Designing a minibinder against a GCN5-related N-acetyltransferase

The target was a GCN5-related N-acetyltransferase from Actinomycetes.

Target sequence: MHIGLRRLDEPLLAALCDTAAAGADPLEVMPPVPGPPGWTVRRRAAFVAFHRERSVAAPRPVERTWAVVVDGEVAGAARLEPVDGGEEAGIWLARPWRGRGVGATVLRMLVERADGPVVAETTADNGAAVAVLRGLGAGVTVEGDAVHARWGRAAGRPRSDAGRAVLAAGDRTGGRCSPPGPG

Starting binder: MTQEELKAEFKRQMRALMKEFRTLERNGASEDALEAVYQKMKALKKAAAKHGIILRSYPTTLVLSDPKD

Computed backbone of the complex, before any changes:
């Protein structure tokens, strides 16, 4: 199984919309849009517009977005969005690709591409997602119904074999602050 | 009281509105009823913005597995 990330462009966005409509609920992959249940014409148009506004044709993109491609098929989307103190990772997979290790692989790929610490959020009742985050060495905190994960890039300083946020406080490159040292 | 506590409360309220939207949608509620909840979400984002809080109204960031139901 070959898993890759391809930078989202107009043809891939059209294919991604088809993948979403066939294998995801709208509320899993886009902001809410009123209408009857399912993938209405309005929701498909809004899905495409959402990605155009954030990355694909945006004059000032707010995220980097990729199509997740598995064995030549568009399987979902991945993104990195700058946030306070790092980047937030987002991933969704269409139903045929869920529960097969694809998400863990994609999340590792995002951490490798990030310009500093990576954060992610899920819900406490999503035990499968929490298990994936812990298996990949994320520092996990719980706040009410929300589960927050923080992940540092492992390439920084492998001073400890703990394999958790210790290595990855996300502070190994100058990206965390303007003055990591003038030099 | 604190900025962090205020942000957490806004997030809780937004999550509740998202759940209400999903429940109404599943029950086949009218587009007007869904629009009303959508307008509440917009109002909540506006209220949060007055406190310098950017509040998102889209889903969790990781959709990797199906629920085990």

Binding was never measured; all structures and outcomes here are computed predictions.

1. D66Q replaced a binder loop aspartate that formed salt bridges with target R95 and R98. The swap left the predicted stability of the complex about unchanged, and the start remained the running best. Glutamine only grazed those arginines, so the charge pairing seemed to contribute little.

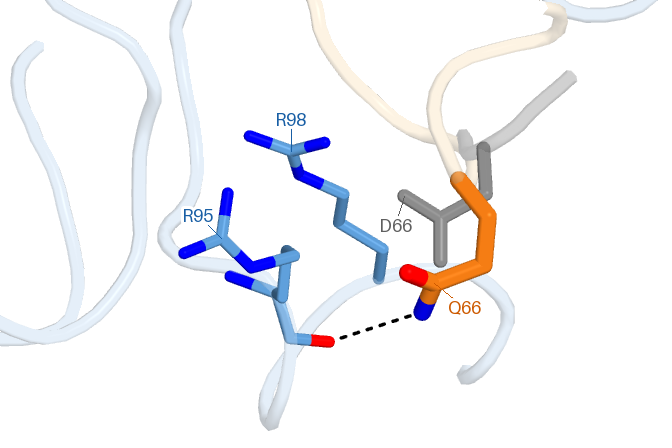
D66Q beside target R95 and R98, with the old side chain gray, the new one orange and target residues blue. Dashes in these pictures mark polar contacts in a single prediction; only those that persist from model to model count as bonds in the text.

2. Y58F+L64Y altered the binder loop, where Y58 lay against target P31 and hydrogen-bonded to target R79, and L64 contacted target I91, G103 and V132. The pair did essentially nothing to predicted binding and was dropped. F58 lost the hydrogen bond but added target F50 and R54, while Y64 rested on target L93 and G103. Gains and losses may have cancelled.

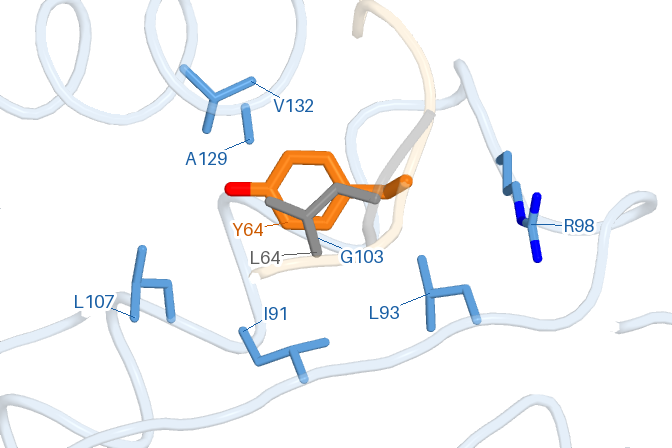
L64Y among target I91, L93, G103 and V132.

3. T61R+D66I changed loop residue T61, hydrogen-bonded to the backbone of target I91 and E121, and the aspartate paired with target R95 and R98. Predicted affinity held steady, and neither swap was kept. Both new residues made only glancing contact, suggesting that those polar links were dispensable.

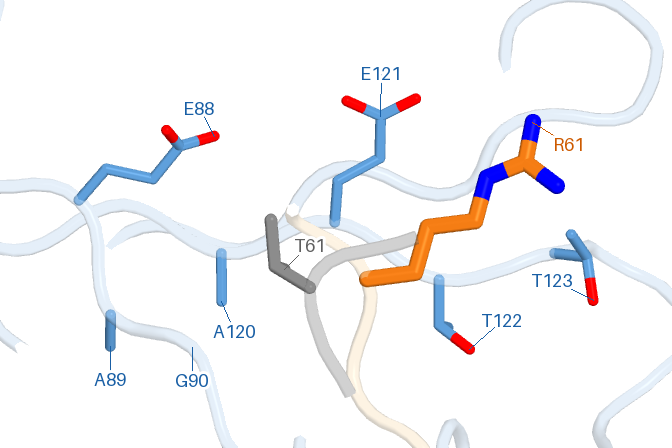
T61R near target E121, T122 and T123.

4. R22Y replaced an arginine in binder helix 1 that leaned on target L27. This design was predicted to engage the target about as tightly as the running best and was set aside. Tyrosine met the same leucine, its ring probably standing in for the arginine's nonpolar stem.

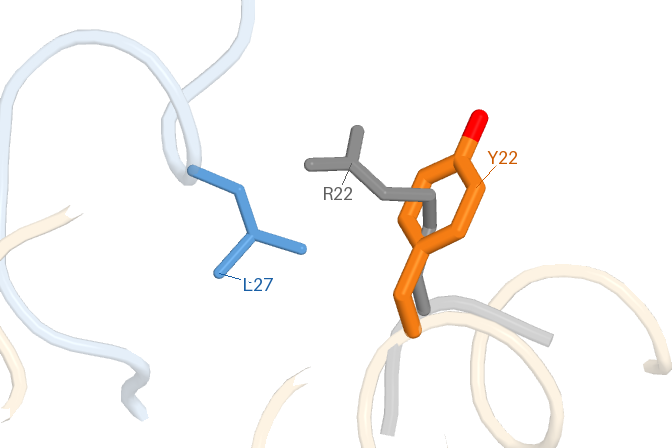
R22Y beside target L27.

5. S57D put a charge on a loop position that only brushed target P31 and P32. The variant was predicted to bind better and became the running best. Aspartate made just as little contact, but neighboring binder Y58 gained a hydrogen bond to target R54, while binder T61 lost its backbone bond to target I91. The benefit may have been indirect, through the loop's shape.

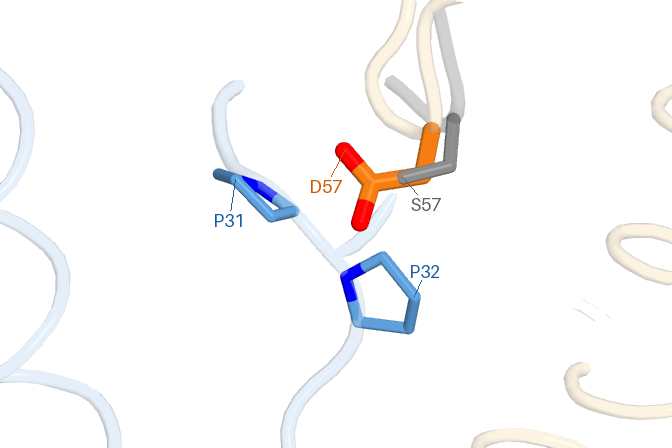
S57D near target P31 and P32.

6. K11F+Y38F replaced a helix 1 lysine paired with target E121 and a helix 2 tyrosine lying on target P32 and P34. The swaps destabilized the modelled complex and were discarded. F38 stayed on the prolines and added target V33, but F11 found no lasting partner, and binder R15 lost its salt bridge to target D145. Lost charge pairing was a plausible cause, though neither swap was tested alone.

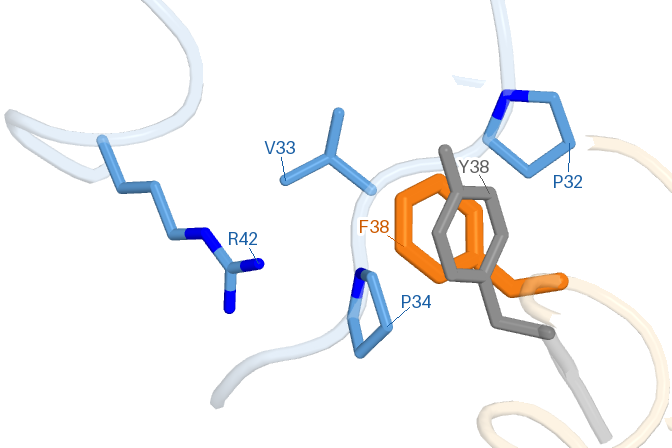
Y38F with target P32, V33, P34 and R42.

7. P59R removed a loop proline that sat against target E28 and M30. It reduced predicted binding, so proline stayed. Arginine merely skimmed target L27 and E28, binder Y58 lost its hydrogen bond to target R54, and binder R56 ended up near that same positive residue. The rigid proline had probably held the loop in a favorable shape.

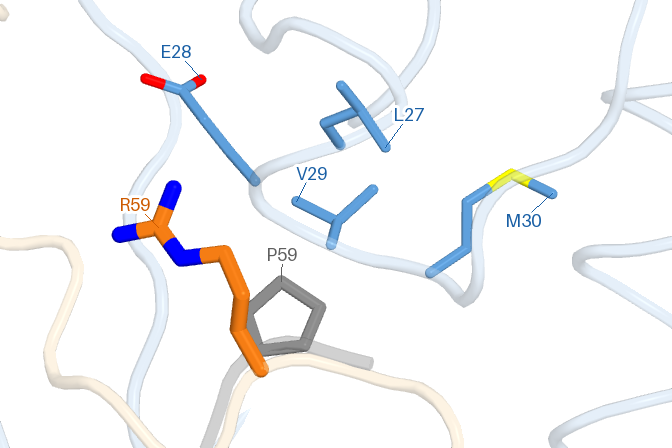
P59R alongside target L27, E28, V29 and M30.

8. V63Y enlarged a loop valine that touched target E28 and W92 and made backbone hydrogen bonds with target I91 and L93. Computed affinity went down, and the swap was rejected. Tyrosine kept the side-chain contacts but lost the backbone bonds, and binder L64 lost its own to target G99. Valine favors an extended backbone, which likely suited pairing with the target strand.

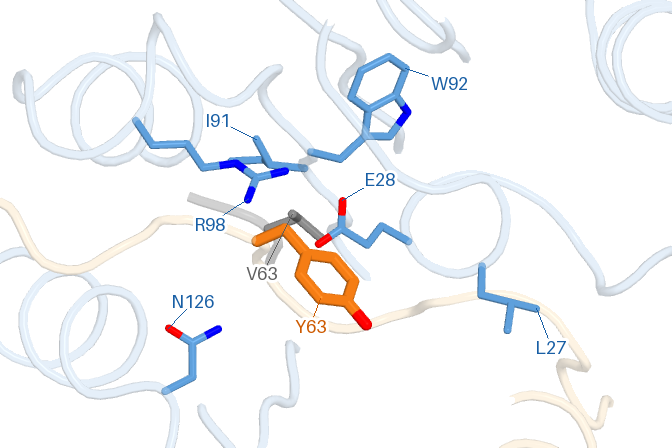
V63Y near target E28, I91 and W92.

9. K11R+E25W changed helix 1, where K11 paired with target E121, and E25 touched target P37 and paired with target R43. This binder was predicted to hold the target less tightly than the running best and was not kept. Its pose shifted, R11 had no stable contact, and W25 scarcely reached target R43. The missing salt bridges may explain the drop, but the swaps could not be judged separately.

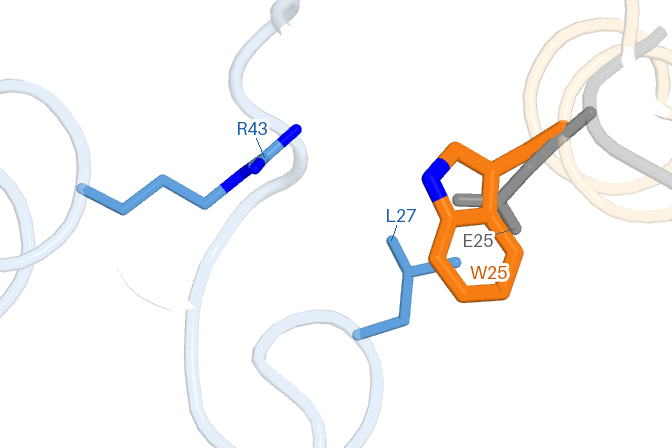
E25W with target L27 and R43, the old binder overlaid on the new pose.

10. L34Q replaced a helix 2 leucine resting on target P34. The variant was predicted to bind far better and became the running best, with S57D retained. Glutamine kept the proline contact and hydrogen-bonded to the backbone of target G35, while binder E31 gained contact with target P34. The amide probably satisfied an exposed backbone group, which leucine could not do.

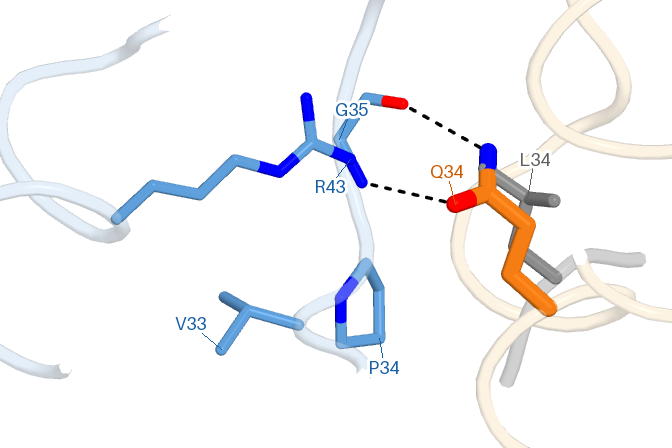
L34Q with target V33, P34, G35 and R43.

11. T60G removed a loop side chain that lightly touched target R79, E88 and A89. The modelled complex was about as stable as before, and threonine stayed. The pose shifted and glycine only grazed target R176, suggesting that little depended on this side chain.

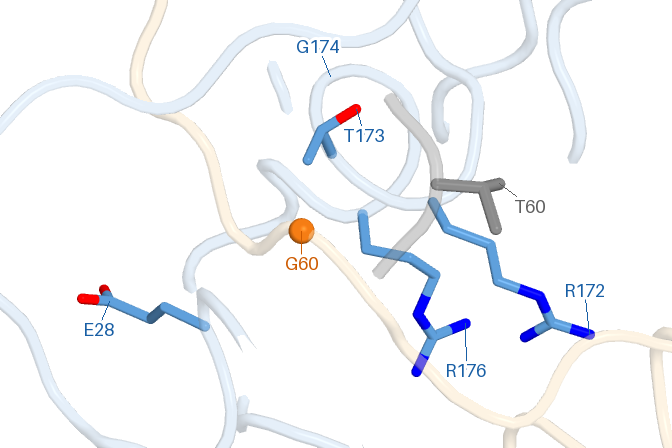
T60G near target E28 and R176, the old binder overlaid on the new pose.

12. T61R, now alone, replaced a threonine that by this stage lay against target E121 and T122. It made essentially no difference to predicted binding and was dropped. Arginine kept those contacts and added a salt bridge to target E121. The cost of desolvating and ordering a long charged side chain may have offset the attraction.

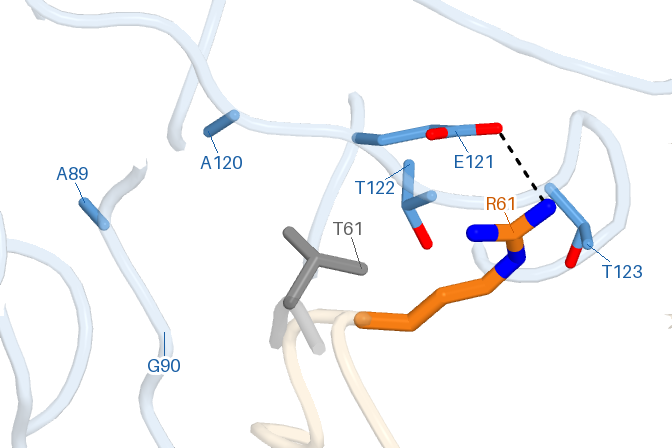
T61R beside target A120, E121 and T122.

13. F21V+Y58M removed aromatic rings from helix 1 and the loop. F21 had covered target L27, P32, V33 and P34, while Y58 touched target P31 and F50 and hydrogen-bonded to target R54. Predicted affinity fell, and both rings were retained. In a shifted pose, valine reached only target L27 and P32, and methionine settled on target V29, M30 and P31. Either the reduced coverage or the lost hydrogen bond could have been responsible.

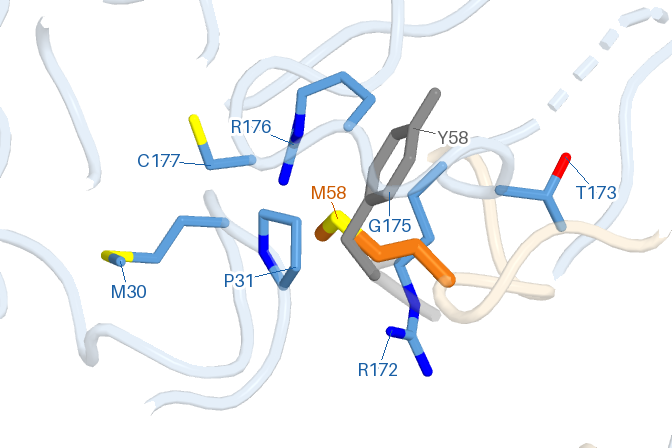
Y58M with target M30, P31 and R176.

14. T61N+S65E changed loop residues that had rested on target E121 and T122 and brushed target R98 and A128, respectively. The design was expected to bind about as tightly as the running best and was not adopted. The pose shifted, N61 made only faint contact, and E65 lay against target G99 and A128. Both positions appeared tolerant, although opposing effects were possible.

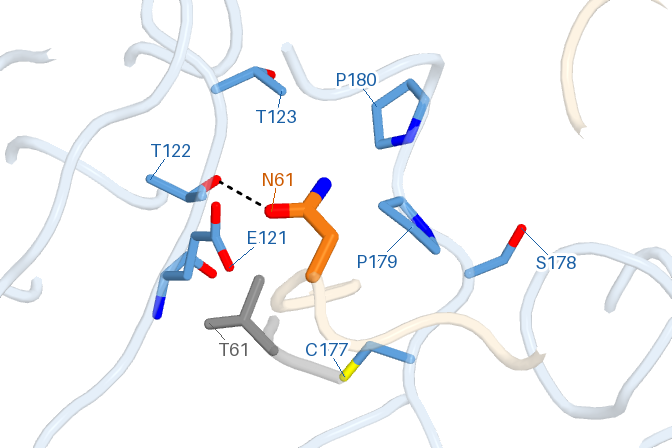
T61N near target E121, T122, T123 and P179.

15. E4K+Y38V reversed a helix 1 charge that hardly reached target E143 and shrank the helix 2 tyrosine on target P32. The variant was predicted to bind better, and both swaps joined the running best. K4 formed a salt bridge with target E143, and V38 touched target P32 and P34. Complementary charge, a compact fit against the prolines, or both may have helped.

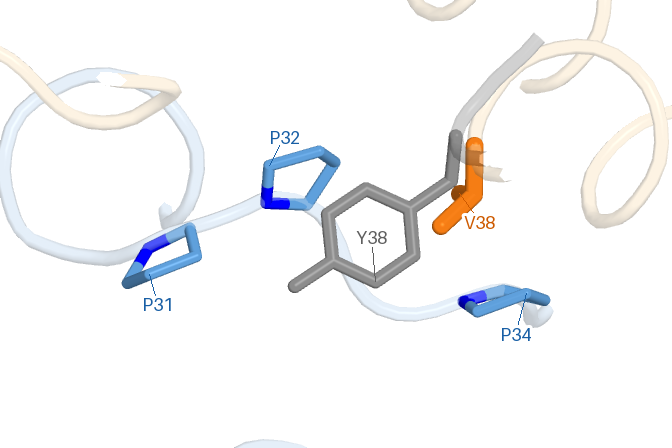
Y38V beside target P31, P32 and P34.

16. T60G was tried again, with the threonine now resting on target E88. Predicted stability was about unchanged, and the swap was left out. Glycine gave up that contact, and binder Y58 lost its hydrogen bond to target R54, but binder T61 regained bonds to the backbone of target I91 and E121. The loop apparently traded comparable interactions.

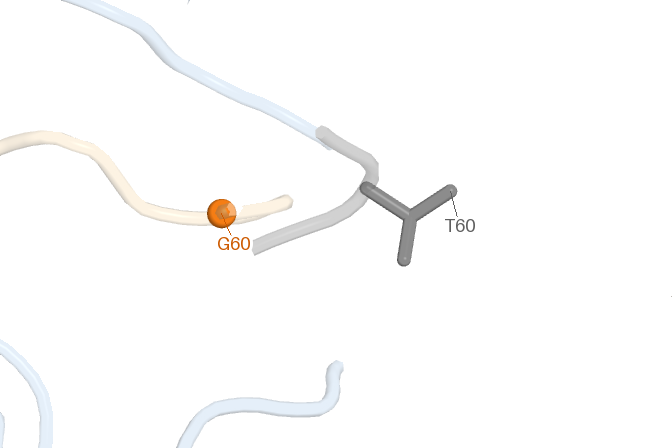
T60G, the old binder overlaid on the new pose, with no target residue near enough to draw.

17. K7L replaced a helix 1 lysine with no persistent target contact. It had essentially no effect on predicted binding and was not kept. Leucine found no partner either, consistent with a position outside the interface.

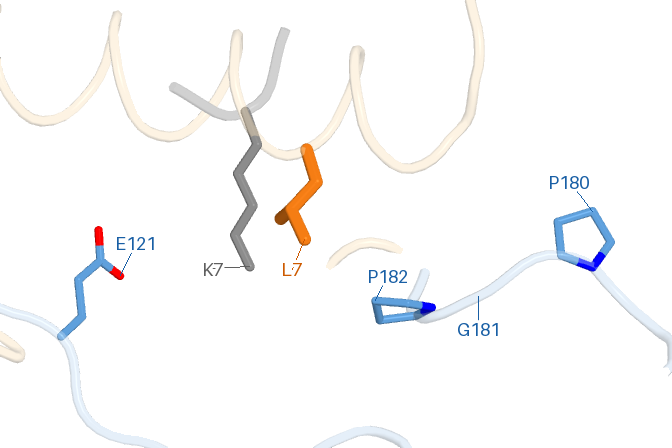
K7L with target E121, P180, G181 and P182.

The best overall was design 15, carrying E4K+L34Q+Y38V+S57D. It was predicted to bind far better than the start, with a confidently modelled interface.

Final binder: MTQKELKAEFKRQMRALMKEFRTLERNGASEDAQEAVVQKMKALKKAAAKHGIILRDYPTTLVLSDPKD

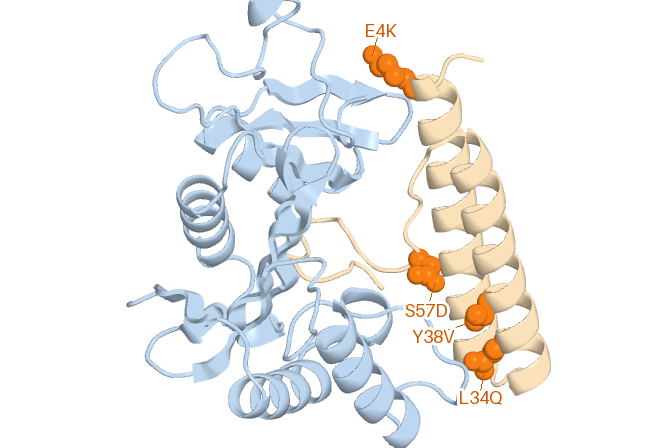
The final complex, with the target pale blue, the binder pale orange and side chains that differ from the start as orange spheres.

Along the target's proline-rich loop, the predictions favored nonpolar coverage combined with a well-placed polar group. The clearest preference was glutamine at binder position 34, touching target P34 and bonding to the backbone of target G35. Binder F21, V38 and M41 supplied the nonpolar surface. Around this patch, the favored design matched charges: binder K4, K11 and R15 faced target E143, E121 and D145, while binder E25 and E31 faced target R43 and R42. None of these charged positions was tested alone.

In the binder loop, the predictions favored aspartate at 57, proline at 59 and valine at 63, whose backbone paired with target I91 and L93. Binder Y58 lay on target P31 and F50, and binder L62 and L64 covered the hydrophobic surface around target I91. Binder positions 7, 22, 60, 61 and 66 tolerated the swaps tried. The changes to avoid, by these predictions, were arginine at 59, tyrosine at 63, and the combinations that replaced K11 or removed the rings of both F21 and Y58.